Scientist: The target is a polyketide cyclase from Natrialbaceae: MSDDRPVAVTLENRLMSNGYYVTDYEETDGGIDLTYEAVSESETVTSHEVGVVVRTVLTIDDEREDWNPGRLEVTSTTTDGSVRGRWHVEASWFRELAGGLSSLEFSERVLETVRTPLEE

The starting nanobody, numbered sequentially along its chain, is: EVQLVESGGGVVQPGGSLRLSCAASGFTFSSSIMYWYRQAAGIERELIAAISDEGYTGYVDSVKGRFTISRDNSENTMYLQMNSLRAEDTGLYYCARRRYGGPGGNTLRSDGFSWGQGTLVTVSS

A model of the two together, with the target as the first chain:
């Protein structure tokens, strides 16, 4: 039962139930640029939301034989557009995860990329 | 052409209820994610709730438990049931539909919404 909708639509659908509302999505050579609004009292990106987004992307990758995320660039905003933080996943990290890199090591790499306005 | 027409707004006392409707045309409603936004005076529009084509719903914390979004695909209509209304719920309520761009509809942009004209909700004693 593969989902034939564009990835952008699938991602939008699945993230909204967790309070993450996609506002921008674009596939580029080598990756994805994603922006979402978060309806959270936290003013900055949390490790939980990073995990939700990453898991959703990995699930879509599993479901689609001819698609992979590449490098994932992410911006999180408040509902009024203030930046809550930015983070990314390198394309090679997705491949290494498939090749046996532990979930713990993968998560540590991704979380080290998080930058928030408070860390300027 | 896409048209979204909100109705059901009015004046209500705190603690009261209202049910908003959004009649949609010009696109395939049953396969679209639909949104409610509101705008108080002097403030940017803010997201209130969303409903997917499959019936998944999402709410901002300030309305969770008080507002219920729903849809009737046979009538091309989305609803917002608003209970336990408070003065801070006063504002202009818009329904919105995401427009998709790019090859195969795989690009989303923040300015890619179609909007209705809004329906006014006033909560005052």
């Amino acid at each position: 039962m593969s989902d034939d909708r564009p990835v952008a639509v699938t991602l939008e659908n699945r993230l909204m139930s967790n309070g993450y509302y996609v506002t921008d999505y674009e596939e580029t050579d080598g990756g994805i640029d994603l922006t979402y609004e978060a309806v959270s009292e936290s003013e900055t990106v949390t490790s939980h939301e990073v995990g939700v987004v990453v898991r959703t992307v990995l699930t879509i990758d599993d479901e689609r034989e001819d698609w992979n995320p590449g490098r994932l660039e992410v911006t999180s905003t408040t509902t009024d557009g203030s930046v809550r933080g930015r983070w990314h996943v390198e394309a090679s990290w997705f491949r290494e995860l498939a090749g046996g890199l532990s979930s713990l090591e993968f998560s540590e790499r991704v979380l080290e990329t998080v930058r928030t306005p408070l860390e300027e | 052409e896409v048209q979204l027409v909100e109705s059901g707004g009015g004046v209500v006392q705190p603690g009261g209820s209202l049910r908003l409707s959004c009649a949609a045309s010009g696109f395939t409603f049953s396969s679209s994610i639909m949104y409610w936004y509101r705008q108080a005076a002097g403030i940017e529009r803010e997201l209130i709730a969303a409903i997917s084509d499959e019936g998944y719903t999402g709410y901002v914390d300030s309305v969770k438990g008080r507002f219920t979004i729903s849809r009737d695909n046979s009538e091309n209509t989305m609803y917002l049931q608003m209970n336990s209304l408070r003065a801070e719920d006063t504002g202009l309520y818009y329904c919105a539909r995401r427009r998709y761009g790019g090859p195969g509809g795989n690009t989303l942009r923040s300015d890619g919404f179609s909007w209705g004209q809004g329906t006014l909700v006033t909560v005052s004693s």

Colleague: All structures and binding outcomes here are computed rather than measured.

Scientist: What does G104L in the binder's CDR3 loop do?

Colleague: It is predicted to weaken binding. G104 only grazes target P6, and with leucine the binder has no reliable placement. The loop may need glycine's flexibility. The starting design remains the reference, meaning the best so far.

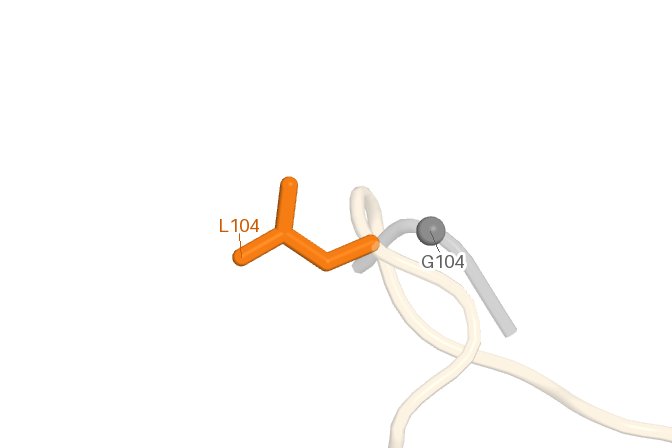
G104L, with the old side chain gray and the new one orange; target residues, blue in close-ups, are too distant to appear here. Dashes in these pictures mark polar contacts in a single prediction; only those that persist from model to model count as bonds in the text.

Scientist: And R109N, further along CDR3?

Colleague: The predicted effect is neutral, so the reference stays. Either residue only brushes target T23 and D24, which may explain the tolerance. Elsewhere, binder S52, E54 and Y59 lose polar contacts with target N13, R5 and Y21, respectively, at no evident cost.

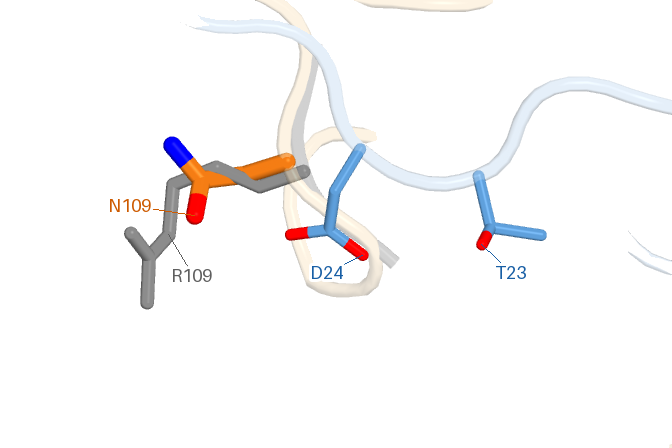
R109N beside target T23 and D24.

Scientist: What about T107A with S110Q, both in CDR3?

Colleague: Together they are predicted to weaken binding. In the reference, T107 hardly meets target Y25, while S110 makes a backbone-to-backbone hydrogen bond with T23 on a target strand. The variant's position is uncertain, and neither swap can be singled out.

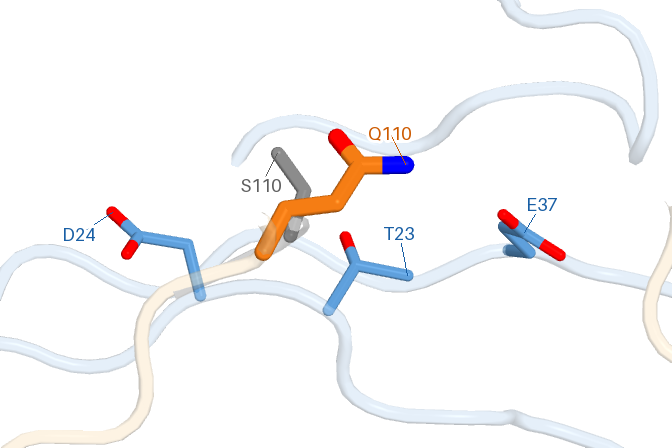
S110Q with target T23, D24 and E37.

Scientist: How does S52E in CDR2 fare?

Colleague: Its predicted effect is negative. S52 hydrogen-bonds to N13 on the target's helix, and the variant has no dependable pose. A longer, negatively charged side chain may sit poorly so near target E12.

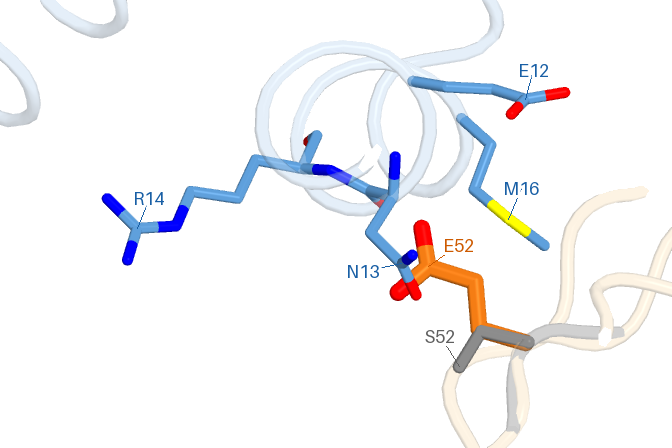
S52E laid onto the reference pose, with target E12, N13, R14 and M16.

Scientist: Suppose G58W in CDR2 comes with N106M in CDR3.

Colleague: That variant is predicted to weaken binding and cannot be placed with confidence. G58 lightly touches target M16 and Y21. N106 rests on target P6 and hydrogen-bonds to E27 and the backbone of V7 and A8. Tryptophan's bulk or the loss of asparagine's amide could be responsible.

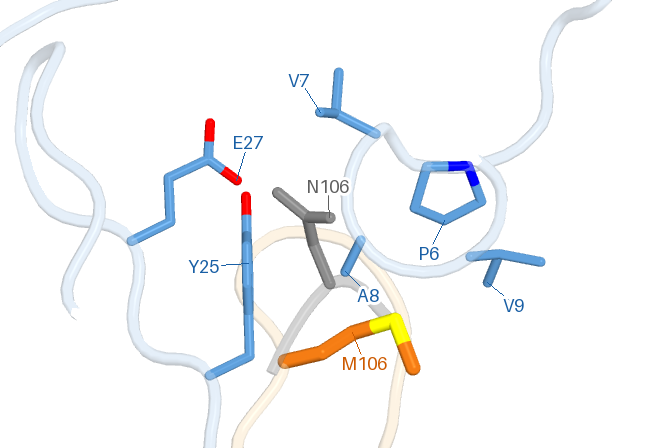
N106M among target P6, V7, A8 and E27.

Scientist: And N106P with L108I in CDR3?

Colleague: The predicted effect is negative, with no trustworthy pose. L108 lies against target A8, E12, V22, D24 and Y25, pairing its backbone with Y25. Isoleucine branches closer to the backbone, and proline lacks the hydrogen-bonding side chain of N106, so either could disturb the fit.

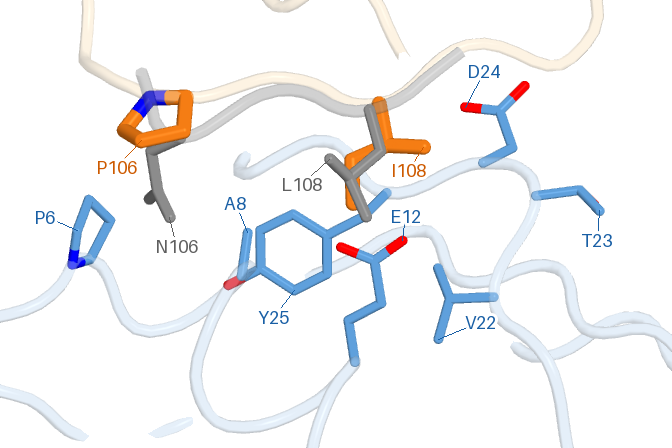
L108I and N106P with target P6, A8, E12, V22 and Y25.

Scientist: What happens with S52L in CDR2 plus G105I in CDR3?

Colleague: They are predicted to weaken binding. Leucine cannot make serine's hydrogen bond to target N13, and isoleucine adds bulk where G105 skims target P6 and V9. Without a credible model of this complex, both explanations remain open.

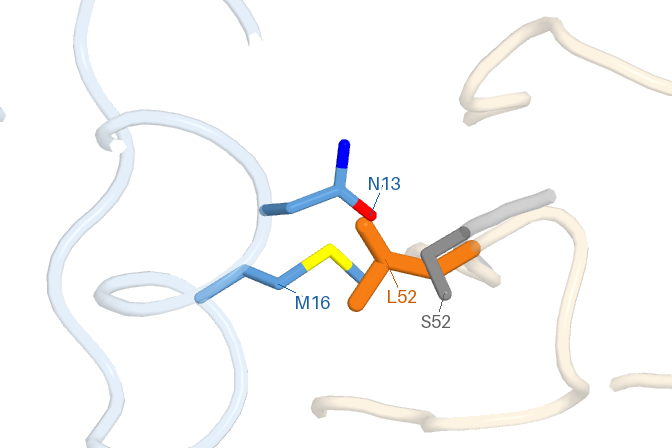
S52L laid onto the reference pose, beside target N13 and M16.

Scientist: How about the CDR3 pair T107Y and S110H?

Colleague: Its predicted effect is negative. Rings replace two small side chains, near target Y25 and at the backbone bond to target T23. The variant's placement is unreliable, so the contacts don't reveal the cause.

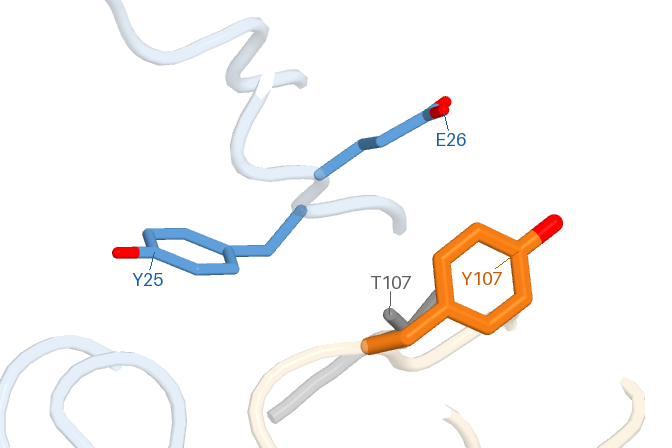
T107Y near target Y25 and E26.

Scientist: What does N106V do alone?

Colleague: It is predicted to weaken binding, leaving no convincing pose. Valine is close to asparagine in size, but branched and nonpolar. This single swap suggests that the hydrogen bonds to target V7, A8 and E27 matter.

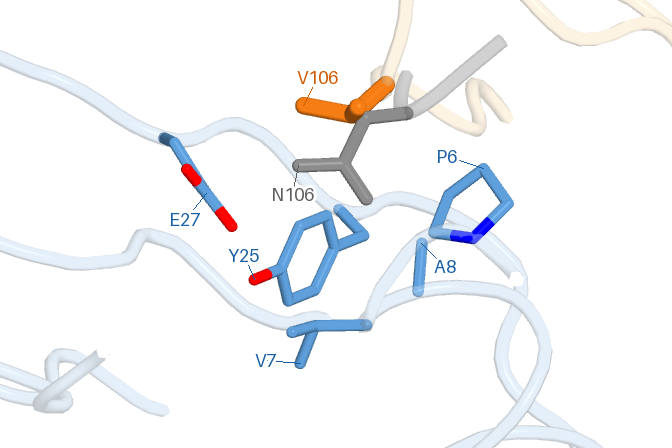
N106V with target P6, V7, A8 and E27.

Scientist: And I33Y in CDR1 with Y100R in CDR3?

Colleague: The predicted effect is negative, and the binder's position becomes uncertain. I33 sits against target E12 and N13, while Y100 covers target V9 and E12 and hydrogen-bonds to the latter. Tyrosine may crowd position 33, or arginine may fit the helix less well than a ring, despite its complementary charge.

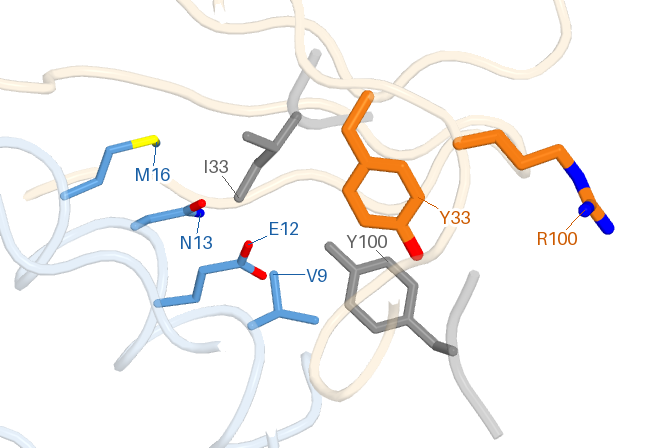
I33Y and Y100R facing target V9, E12, N13 and M16.

Scientist: What about N106H with R109N in CDR3?

Colleague: This pair is predicted to weaken binding and gives no reliable pose. Since R109N alone is neutral, suspicion falls on histidine. Though polar, its ring probably cannot reproduce asparagine's bonding geometry with target V7, A8 and E27.

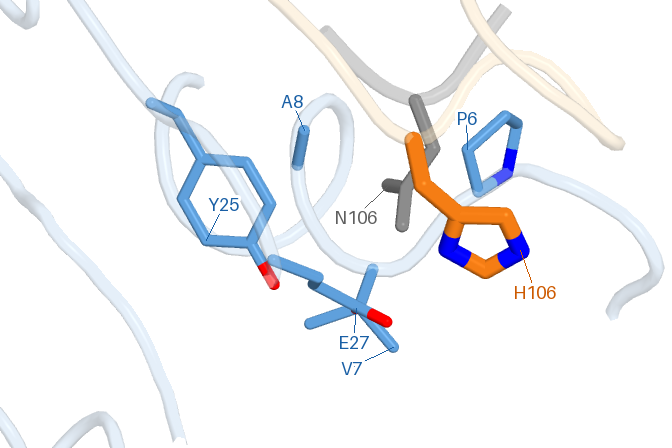
N106H beside target P6, V7, A8 and E27.

Scientist: How do Y56N in CDR2 and S110R in CDR3 fare?

Colleague: They are predicted to strengthen binding, and this variant becomes the reference. R110 keeps the backbone bond to target T23, packs against that residue, and adds a backbone hydrogen bond to D24 and a salt bridge with E37. N56 grazes target M16, as tyrosine does, and also S17. Binder S52 loses its hydrogen bond and E54 its salt bridge. Arginine reaching an acidic patch plausibly explains the gain, but neither swap is tested alone.

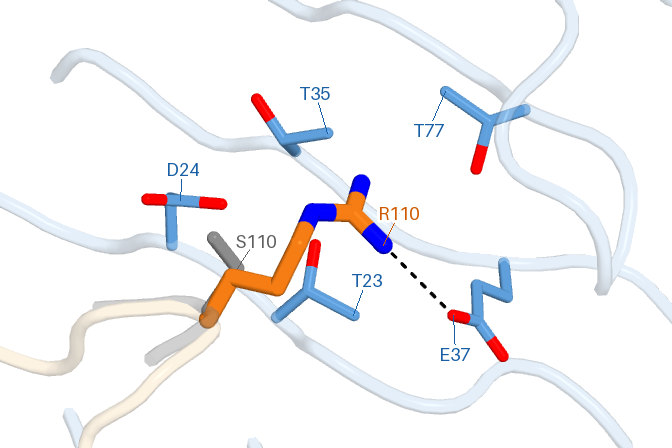
S110R with target T23, D24, T35, E37 and T77.

Scientist: From there, what do S52R and Y59L in CDR2 do?

Colleague: Their predicted effect is negative. R52 hydrogen-bonds to target N13 and presses on N13 and M16, which serine now hardly reaches, and binder R98 gains a bond to the target's T23 backbone. However, L59 loses the backbone hydrogen bond to target Y21, and binder D61 loses its packing against target V39. The losses may outweigh the additions.

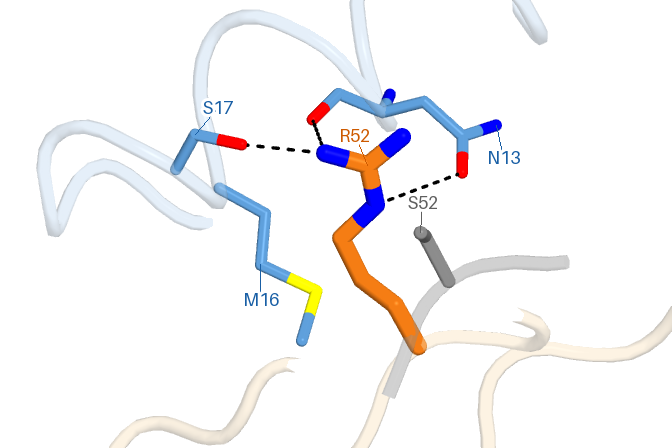
S52R near target N13, M16 and S17.

Scientist: And N106S in CDR3?

Colleague: It is predicted to weaken binding greatly. Serine only skims target P6, A8 and Y25, and the bonds to V7, A8 and E27 vanish. Binder E54 regains its salt bridge with target R5, without making up the loss. Serine seems too short, so this site apparently needs reach and shape as well as polarity.

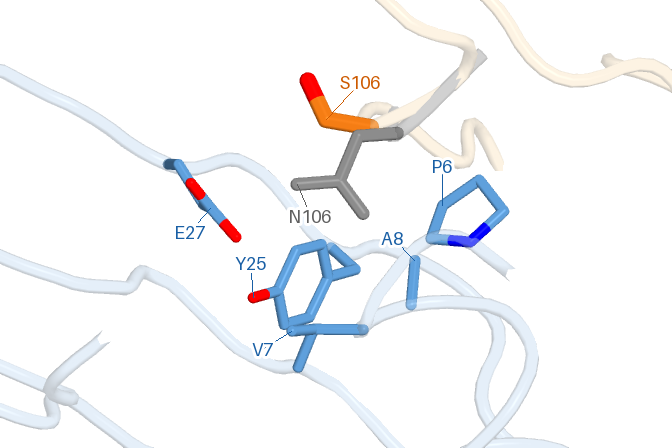
N106S with target P6, V7, A8, Y25 and E27.

Scientist: What comes of I33N in CDR1 with D53Q in CDR2?

Colleague: The predicted effect is positive, and both swaps enter the reference. N33 still packs against target E12 and hydrogen-bonds to E12 and N13, which isoleucine's side chain cannot do. Q53 gives up aspartate's salt bridge with target R5 and makes only glancing contacts. Binder A50 gains packing on target Y21, and S52 on N13 and M16. An amide may suit this polar stretch of helix, though the credit belongs to the pair.

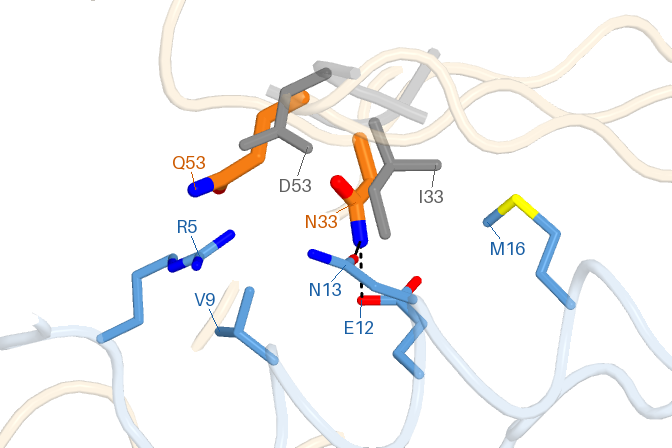
I33N and D53Q with target R5, V9, E12 and N13.

Scientist: What about A50I in CDR2?

Colleague: The predicted effect is strongly negative. Both residues nestle against target M16 and Y21, but with isoleucine, binder N33 loses its packing on target E12, and E54 on R5. The larger side chain may prop the surfaces apart.

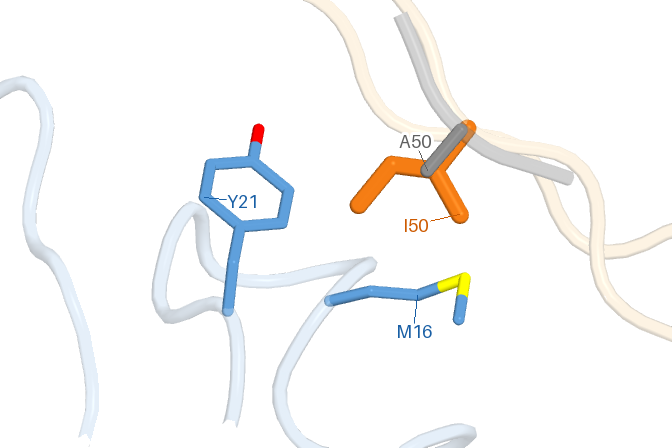
A50I against target M16 and Y21.

Scientist: And E54W in the same loop?

Colleague: That swap is predicted to weaken binding sharply. Glutamate both lies against target R5 and forms a salt bridge with it, whereas tryptophan keeps only the packing. The charge may matter especially now that binder position 53 is neutral.

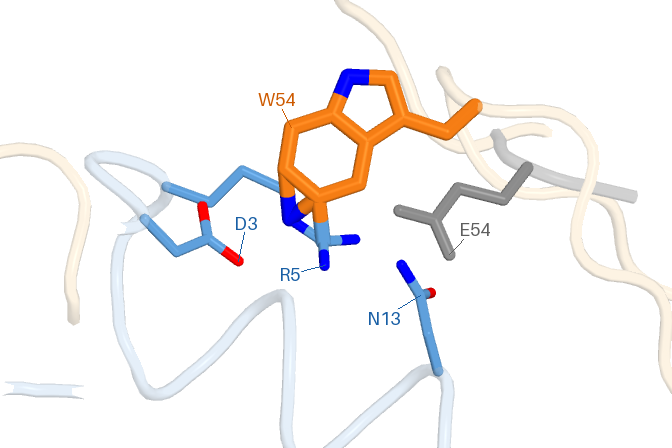
E54W near target D3, R5 and N13.

Scientist: How does T57I in CDR2 fare?

Colleague: It is predicted to strengthen binding and joins the reference. Either residue only brushes target M16 and S17, so direct contacts don't explain the gain. Nearby, binder Q53 gains a hydrogen bond to target N13, and binder N56 settles against N13 and M16, suggesting a better-seated loop.

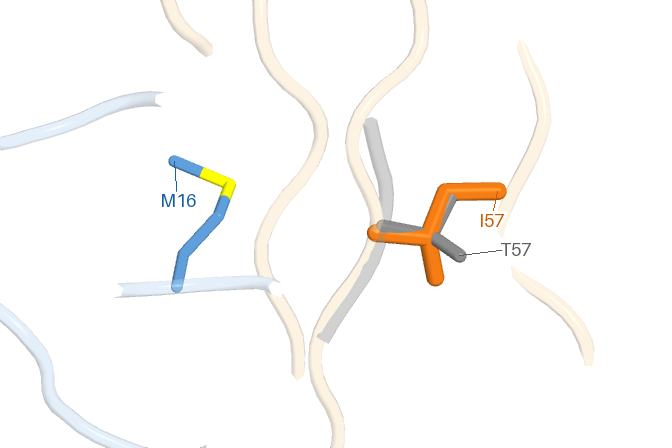
T57I beside target M16.

Scientist: Which design is best overall?

Colleague: The one carrying I33N, D53Q, Y56N, T57I and S110R, which together are predicted to strengthen binding greatly over the start. Its interface is modelled with confidence, and its sequence is: EVQLVESGGGVVQPGGSLRLSCAASGFTFSSSNMYWYRQAAGIERELIAAISQEGNIGYVDSVKGRFTISRDNSENTMYLQMNSLRAEDTGLYYCARRRYGGPGGNTLRRDGFSWGQGTLVTVSS

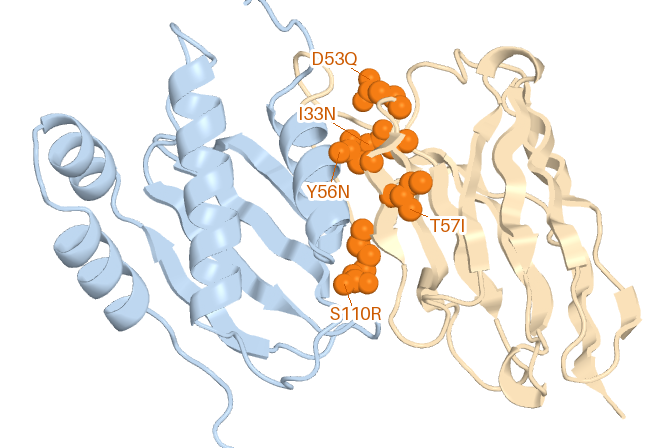
The final complex, with the target pale blue, the binder pale orange and side chains that differ from the start as orange spheres.

Scientist: So what does this target want from a binder?

Colleague: The predictions favor polar partners along its helix. Binder N33, Y35 and Y100 hydrogen-bond to target E12, and R98 pairs with its charge, while N33 and Q53 bond to target N13. In CDR2, they favor a small A50 against target M16 and Y21, an acidic E54 for target R5, and isoleucine at 57, beside an N56 that bonds to target S17. Y59 supplies a backbone hydrogen bond with target Y21.

In CDR3, asparagine is preferred at 106, linking the start of the target's helix to E27. L108 and R110 pair their backbones with the target strand at Y25 and T23, with leucine supplying broad packing. R109 and R110 form salt bridges with target E26 and E37 in the final model, although R109 is replaceable in the starting design.

The predictions argue against replacing N106, adding bulk at 50 or 104, and trading the charge at 54 for an aromatic ring. Every variant with a larger residue at 52 also fares worse, though only glutamate is tested alone.